# Designing a nanobody against a Pseudomonas phage tail protein

The target, a phage tail protein from Pseudomonas: MLDTNIHENLSTLTASQLAKLLVMRKGLEFGYTYSFTDDDGQDIDIDLAFLAAAPGDLLETMFDENEHDDAINEVRYEADAVSGIPEWCHYSWGRNYEVDVKAFILPDGRALAFCEMSGGGKHGEPDAYPWVEEAKFIRVSGKTERVIIEYQFEEIPEAPEAQP

The starting nanobody, numbered sequentially along its chain: QVQLQESGGGLVQAGGSLRLSCAASAAISSINAIGWYRQAPGKERAAAAAALRSGGDWAADSVKGRFTISRDNAKNTVYLQMNSLKPEDTAVYYCAAFTADGRYKRYWGQGTQVTVSS

Structure prediction before any mutation:
């Protein structure tokens, strides 16, 4: 679940704007420098306090004016699995790829969902995936918890009379 | 234009407490965020804590649980309660306000020195 203080008013952000915020937060965690130039020509370095206060249109401008490198892909690994595939999440890359939905759970009962493709084998993973622009809000209606039982194993020593 | 005036800095021993004040010339309920940056010797200025317009608070990981921000809307004042102070909290603390009407604007106070002795 995302922290309640990531933004001053999550209800004012579009899904894409929230996705851009999450990417830039990840970039700051990696030590990337983000900046923009204000109306007076002064370069302003972006920090987490700035991101928490920025309105959605400013988040879009900052996202467009900066490079995100690995952050745009790496932030997706923090998302949770979602059961089912919403109708809007369609990719037709052939039988070598599977399409899943992942989401960031919000403290307000929504989730920021996006499509993720996996598989490919020798065909490789899909390159440019526009998840930031295609992300959508969904409503969380429940969760399922599973118990995973893992057994530990060791070899059974051979009996001495069975040794060759 | 937003004018900011800090007060409350000083010298304190490690483990002690201080309370900083920042009086704003505009209603703090209309400012996107108002709070505190700090600049330790030889380091860049970094955000410490902020009161968000929605009523929530933001705090840097280095000060979470020790620093608490609060506000008095009638006095247009934001307070930073600093507890369990450490020598590494020694810095000049600047009040800052963020306003955004399409483009970012940030206003700074003059700064107040906080010194934490070991």
């Amino acid at each position: 679940m995302l922290d309640t203080n990531i933004h001053e008013n999550l209800s004012t952000l579009t899904a894409s704007q929230l996705a851009k915020l999450l990417v830039m937060r990840k970039g700051l965690e990696f030590g990337y420098t983000y900046s923009f130039t204000d109306d007076d020509g002064q370069d302003i370095d972006i920090d987490l306090a700035f991101l928490a206060a920025a309105p959605g249109d400013l988040l879009e401008t900052m996202f467009d004016e900066n490079e995100h490198d690995d952050a745009i892909n790496e932030v997706r690994y923090e998302a949770d699995a979602v059961s089912g595939i919403p109708e809007w999440c369609h990719y037709s890359w052939g039988r070598n790829y599977e399409v899943d939905v992942k989401a960031f759970i919000l403290p307000d009962g929504r989730a920021l969902a996006f499509c993720e493709m996996s598989g490919g084998g020798k065909h490789g993973e899909p390159d440019a995936y526009p998840w930031v622009e295609e992300a959508k809000f969904i409503r969380v209606s429940g969760k399922t918890e599973r118990v995973i039982i893992e057994y530990q194993f060791e070899e059974i020593p051979e009996a001495p009379e069975a040794q060759p | 234009q937003v004018q900011l005036q800090e007060s409350g800095g000083g010298l304190v021993q490690a483990g002690g407490s201080l309370r900083l004040s920042c009086a704003a010339s505009a209603a703090i309920s209309s400012i996107n965020a108002i709070g505190w940056y700090r600049q330790a010797p030889g380091k860049e200025r970094a955000a410490a804590a902020a009161a968000l317009r929605s009523g929530g608070d933001w705090a840097a990981d280095s000060v979470k649980g020790r620093f608490t921000i609060s506000r008095d809307n009638a006095k247009n004042t934001v307070y930073l309660q600093m507890n369990s102070l450490k020598p590494e909290d020694t810095a000049v603390y600047y009040c800052a306000a963020f306003t955004a009407d399409g483009r970012y604007k940030r206003y700074w106070g003059q700064g107040t020195q906080v010194t934490v002795s070991s």

None of these binders was made or tried in a laboratory; all structures and binding effects are predictions.

## Design 1

Binder D57 hydrogen-bonds through its backbone to target N5, and binder R103 rests against target D39. What do D57L and R103F do together?

Result: The design is a poorer predicted binder than the start, which remains the current lead. No reliable pose emerges. Losing a positive charge beside an aspartate may hurt, but the two changes cannot be separated.

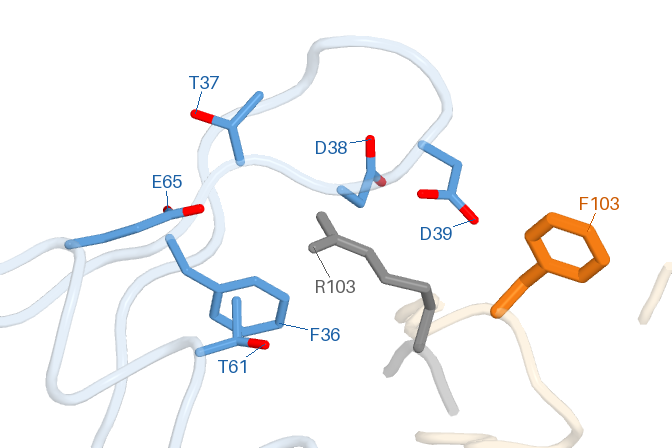
R103F near target F36, D38 and D39, with the old side chain gray, the new one orange and target residues blue. Here and below, any dashes link polar atoms that lie close in one sampled model; some don't hold up in repeat predictions, and the text doesn't count them.

## Design 2

Binder I31, in CDR1, makes no consistent contact with the target. Does I31F matter?

Result: It gives a better predicted binder and is carried forward. F31 has no steady target partner either, so the contacts do not explain the gain.

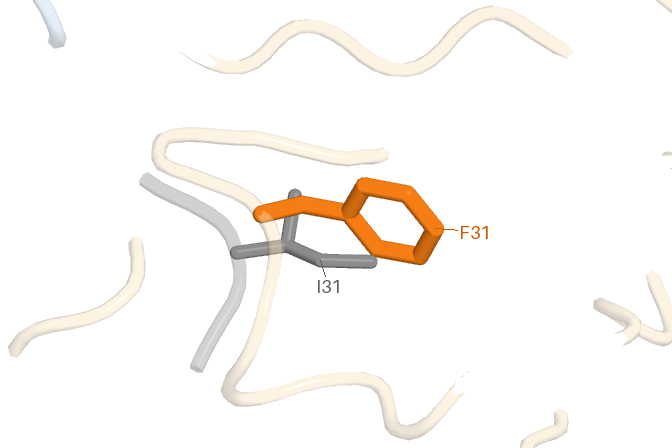
I31F, with no target residue near enough to draw.

## Design 3

In CDR2, binder W58 lies against the target's helical L48, A49 and A52. How does W58M fare?

Result: This is a poorer predicted binder than the current lead. M58 touches the same residues, and binder K105 gains contact with target D40. The slimmer methionine may cover the hydrophobic patch less fully.

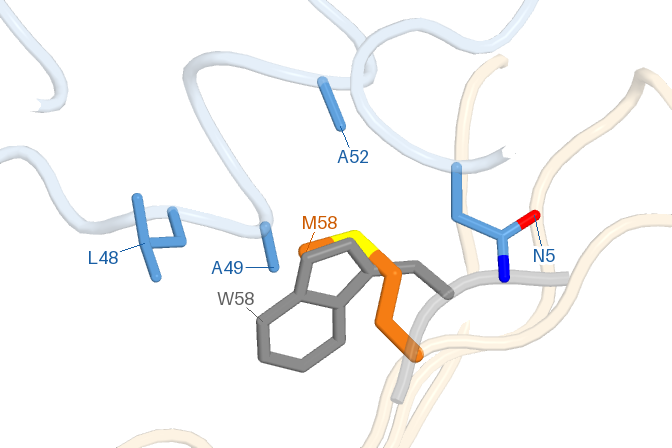
W58M beside target N5, L48, A49 and A52.

## Design 4

Binder S54 touches and hydrogen-bonds with E8, in a target loop. What follows from S54K?

Result: A poorer predicted binder follows, and S54 stays. K54 makes a backbone-to-backbone hydrogen bond with target E8 and touches target N9, while binder N32 and G55 also bond to E8. These added contacts leave the decline unexplained.

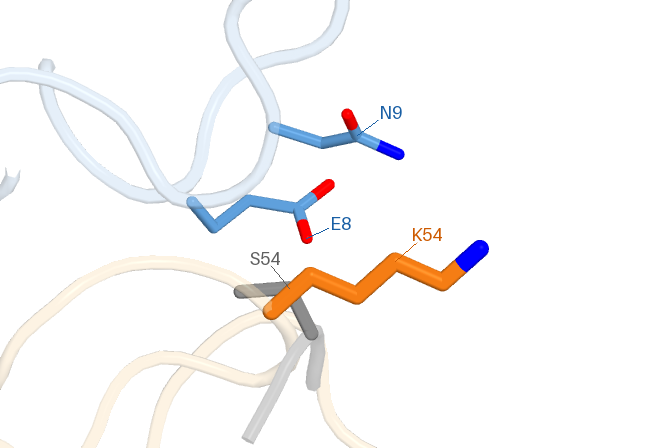
S54K with target E8 and N9.

## Design 5

Binder Y104, in CDR3, sits against target F36, I44 and F50. What is the effect of Y104H?

Result: The design is a far poorer predicted binder than the current lead and cannot be placed reliably. Histidine is probably too small and polar for this hydrophobic cluster.

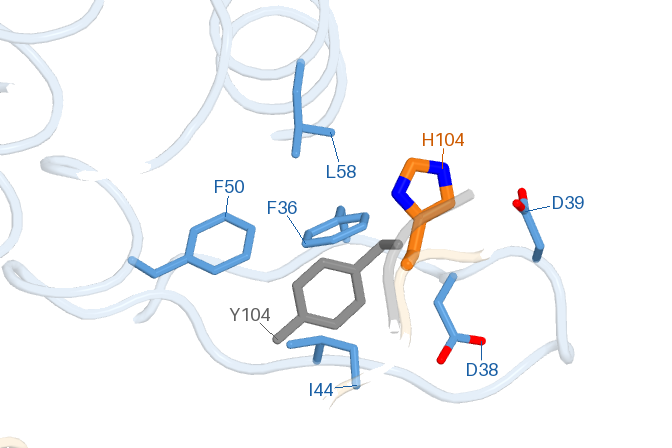
Y104H laid onto the earlier design's pose, near target F36, I44, F50 and L58.

## Design 6

Binder R53 forms a salt bridge with target E8, as binder R103 does with target D39 and D40. What happens with R53T and R103G?

Result: The pair makes a much poorer predicted binder, and both arginines stay. The pose is uncertain. Removing positive charges that face acidic loops is a likely cause, though each change's share is unknown.

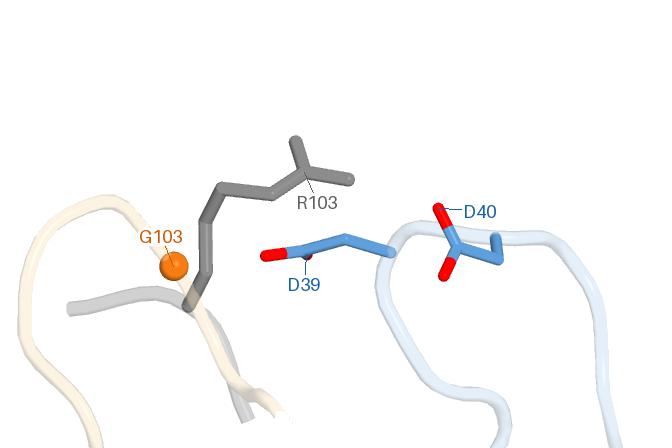
R103G laid onto the earlier design's pose, beside target D39 and D40.

## Design 7

Binder A100 rests on target P55, while binder G102 only grazes target D39. How do A100S and G102P compare with the current lead?

Result: They yield a far poorer predicted binder, without a dependable pose. Serine may suit the nonpolar contact less well, or proline may distort CDR3.

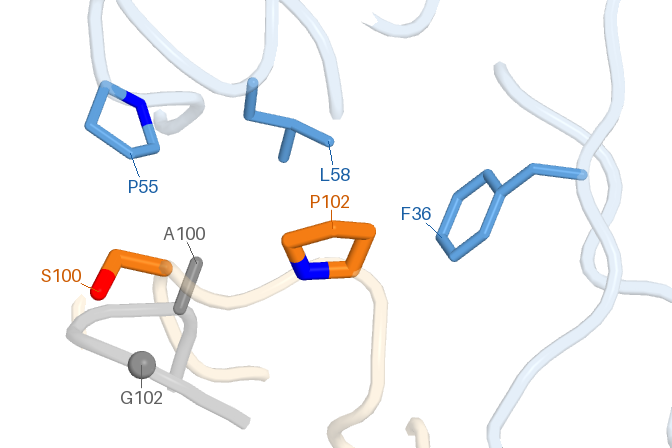
A100S and G102P with target F36, P55 and L58.

## Design 8

Binder N32 hydrogen-bonds to the backbone of target A53, whereas binder D101 has no regular target partner. What comes of N32V with D101G?

Result: Beside the current lead, this is a much poorer predicted binder. Its placement is unclear. Valine's side chain cannot make that hydrogen bond, and glycine may loosen CDR3; either could be responsible.

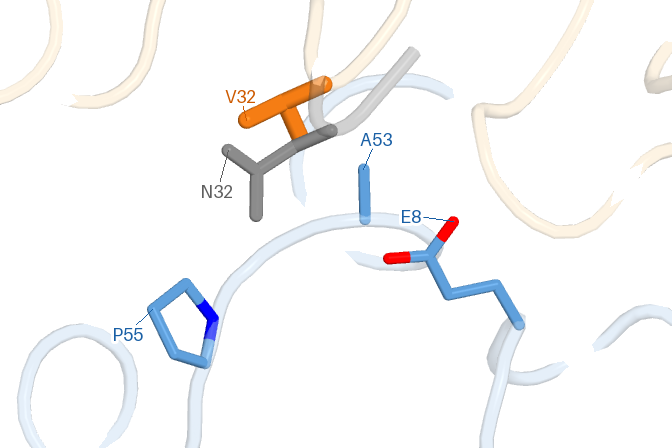
N32V near target E8, A53 and P55.

## Design 9

Binder A33, in CDR1, just brushes target A53. What does A33T do?

Result: Threonine makes a far poorer predicted binder and is dropped. T33 still scarcely reaches A53, although binder F98 gains contact with target I44, and binder Y104 with target D38 and D39. Perhaps a polar, beta-branched residue fits badly here while adding no packing of its own.

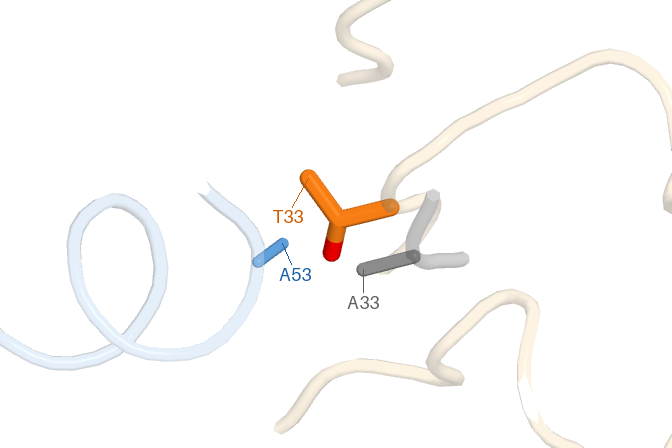
A33T beside target A53.

## Design 10

Binder Y104 contacts target F36, I44 and F50, near an acidic loop. How does Y104R fare?

Result: It is a much poorer predicted binder than the current lead, with no trustworthy pose. Together with Y104H, this suggests that the position needs a large, mostly nonpolar ring despite the nearby negative charge.

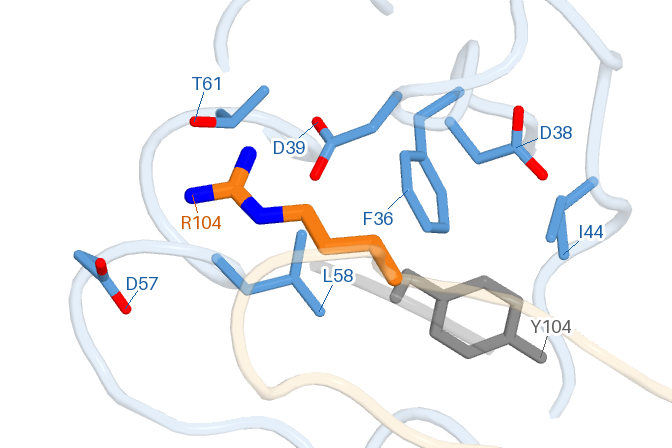
Y104R among target F36, D38, D39, I44 and L58.

## Design 11

Binder A33 hardly reaches target A53, and binder W58 covers target L48, A49 and A52. What happens when A33L accompanies W58M?

Result: The design is a better predicted binder, and both changes join I31F in the current lead. L33 packs against target A49, F50 and A53, while M58 keeps tryptophan's partners. Binder L52 gains contact with target A53, binder F98 reaches target I44, and binder R103 bonds to the backbone of target D39.

Since W58M alone was unfavorable, the gain points to A33L. Leucine probably fills hydrophobic space that alanine and threonine leave open.

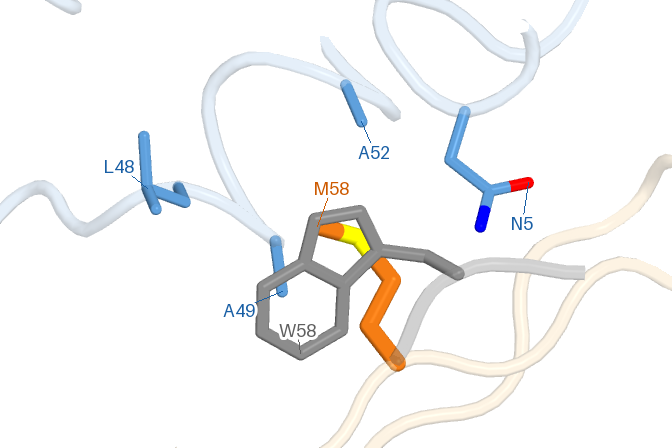
W58M against target N5, L48, A49 and A52.

## Design 12

Binder L33 now touches target A49, F50 and A53, and binder S54 touches target E8 and bonds to it through the backbone. What do L33F and S54E bring?

Result: They bring a far poorer predicted binder, and neither is kept. F33 loses target A49. E54 still touches E8 but hydrogen-bonds to target N9 instead, and binder R103 loses its bond to target D39. The ring may be too bulky, and glutamate may repel E8.

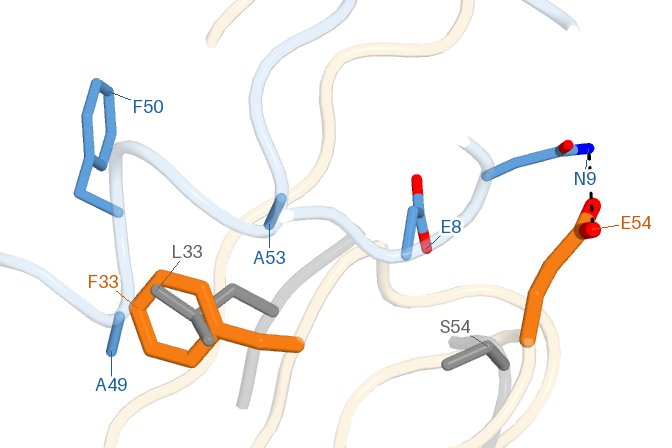
L33F and S54E with target E8, N9, A49, F50 and A53.

## Design 13

Binder L33 lies on target A49, F50 and A53, while binder A50 only skims target A49. What is the effect of L33D with A50L?

Result: This is a much poorer predicted binder than the current lead, and its pose is unresolved. Burying a charge against a nonpolar helix is probably costly, though the added leucine could also crowd the interface.

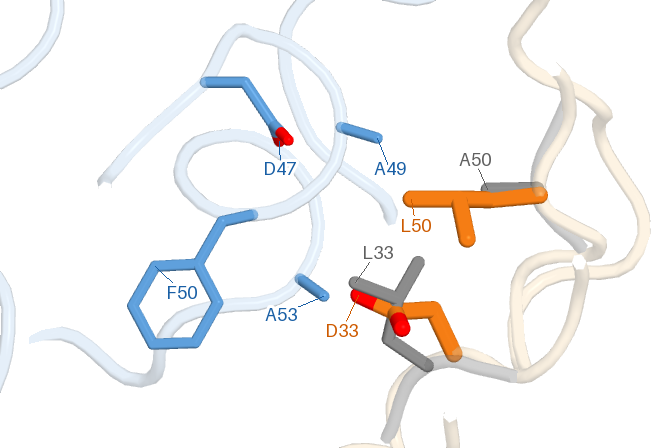
L33D and A50L laid onto the earlier design's pose, near target D47, A49, F50 and A53.

## Design 14

Binder L52 contacts target E8, A52 and A53, and binder K105 forms a salt bridge with target D40. How do L52T and K105R fare?

Result: The pair gives a poorer predicted binder and is set aside. T52 hydrogen-bonds to E8 but loses target A52, while R105 keeps the bridge. Binder S54 stops packing against target E8, and binder F98 gains target F36. Reduced nonpolar contact at position 52 is a plausible cause, but neither change is isolated.

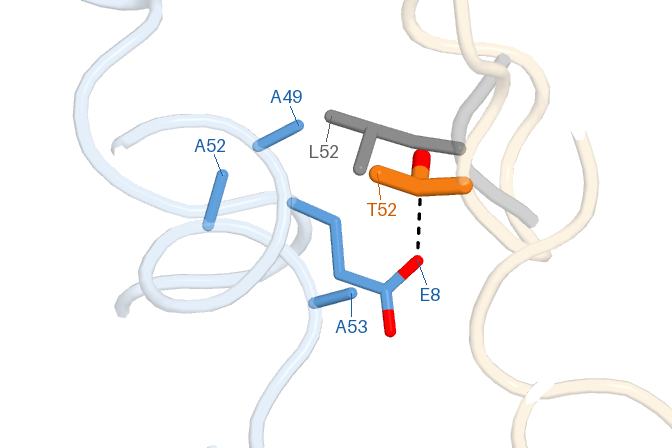
L52T beside target E8, A49, A52 and A53.

## Design 15

Binder F98 nestles against target I44, F50 and L58, and binder K105 pairs with target D40. What follows from F98I and K105R?

Result: The current lead stands, as this is a poorer predicted binder. The pose shifts, with I98 touching target F50 and A53 and R105 retaining the salt bridge. Among other rearrangements, binder N32 gains target A53, while binder L33 loses target F50. Isoleucine may be too short to span the patch that the ring covered, although K105R could contribute.

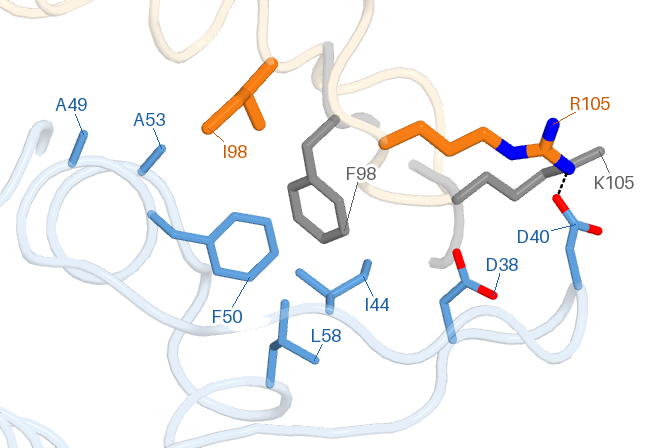
F98I and K105R near target D40, I44, F50, A53 and L58.

## Design 16

Binder L33 meets target A49, F50 and A53, and binder S54 meets target E8. What happens when L33F is paired with S54T?

Result: A poorer predicted binder emerges, so L33 and S54 remain. F33 keeps leucine's partners, and T54 touches E8 and bonds to its backbone. Binder N32 gains a hydrogen bond to target A53, which binder L52 no longer touches. The decline is milder than in design 12, consistent with a penalty for negative charge at position 54.

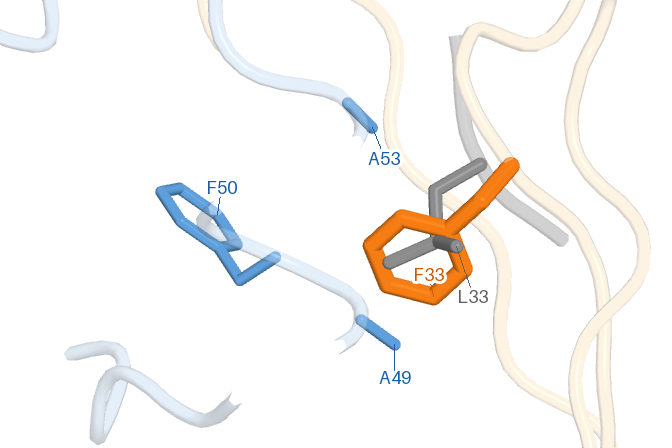
L33F against target A49, F50 and A53.

## Design 17

Binder D57 lightly touches target N5. Binder R106 lies on target I44 and F50, with its backbone hydrogen-bonded to target D38 and Q42. What do D57L and R106Y do?

Result: They produce a better predicted binder, and both are kept. The L57 backbone bonds to N5, and Y106 retains arginine's contacts. Binder N32 bonds to the backbone of target A53, but binder L33 loses target F50 and A53, binder S54 loses its bond to target E8, and binder E44 approaches the like-charged target D45.

Tyrosine may suit the hydrophobic surface better, and removing an aspartate may help against an acidic target. Neither change was tried alone.

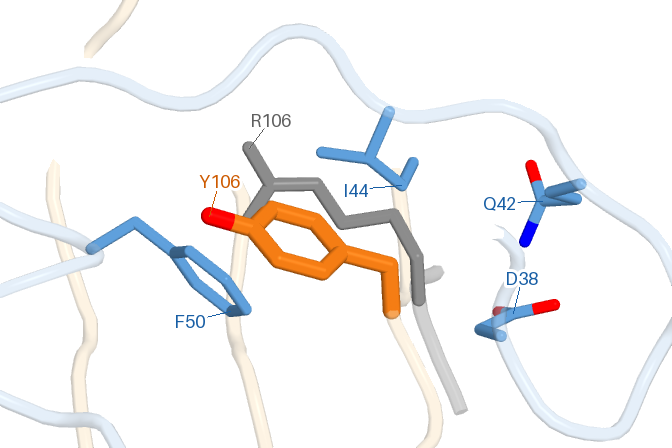
R106Y with target D38, Q42, I44 and F50.

## What this target wants from a binder

Design 17 is the best overall. Carrying I31F, A33L, D57L, W58M and R106Y, it is a far better predicted binder than the start, with a confidently modelled interface.

Its sequence: QVQLQESGGGLVQAGGSLRLSCAASAAISSFNLIGWYRQAPGKERAAAAAALRSGGLMAADSVKGRFTISRDNAKNTVYLQMNSLKPEDTAVYYCAAFTADGRYKYYWGQGTQVTVSS

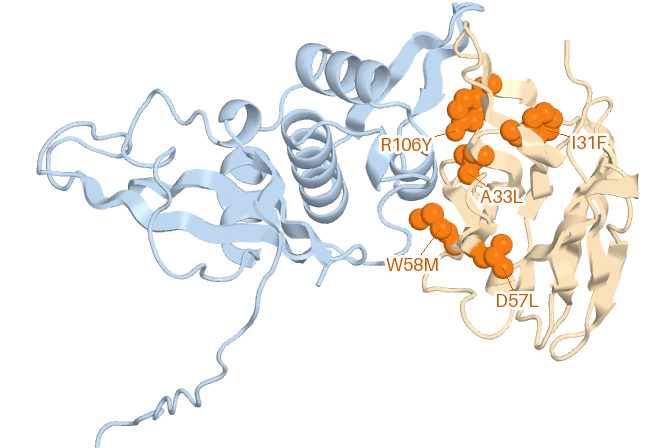
The final complex, with the target pale blue, the binder pale orange and side chains that differ from the start as orange spheres.

The predictions favor aromatic side chains at binder positions 98, 104 and 106, covering target F36, I44, F50 and L58. Nonpolar residues at binder positions 33, 52 and 58 suit the target's helical surface around A49 and A53, with leucine the best supported choice at 33. Binder F31 helps for reasons the contacts do not reveal.

Around this core, the predictions favor keeping binder R53, R103 and K105 positive, facing target E8, D39 and D40. Binder N32 and Y37 add hydrogen bonds to target A53 and D47, respectively.

The predictions disfavor histidine or arginine at binder position 104, threonine at 33, and lysine or glutamate at 54. With less certainty, because the changes came in pairs, they also argue against aspartate or phenylalanine at 33, smaller residues at 52 and 98, and new glycines or prolines in CDR3.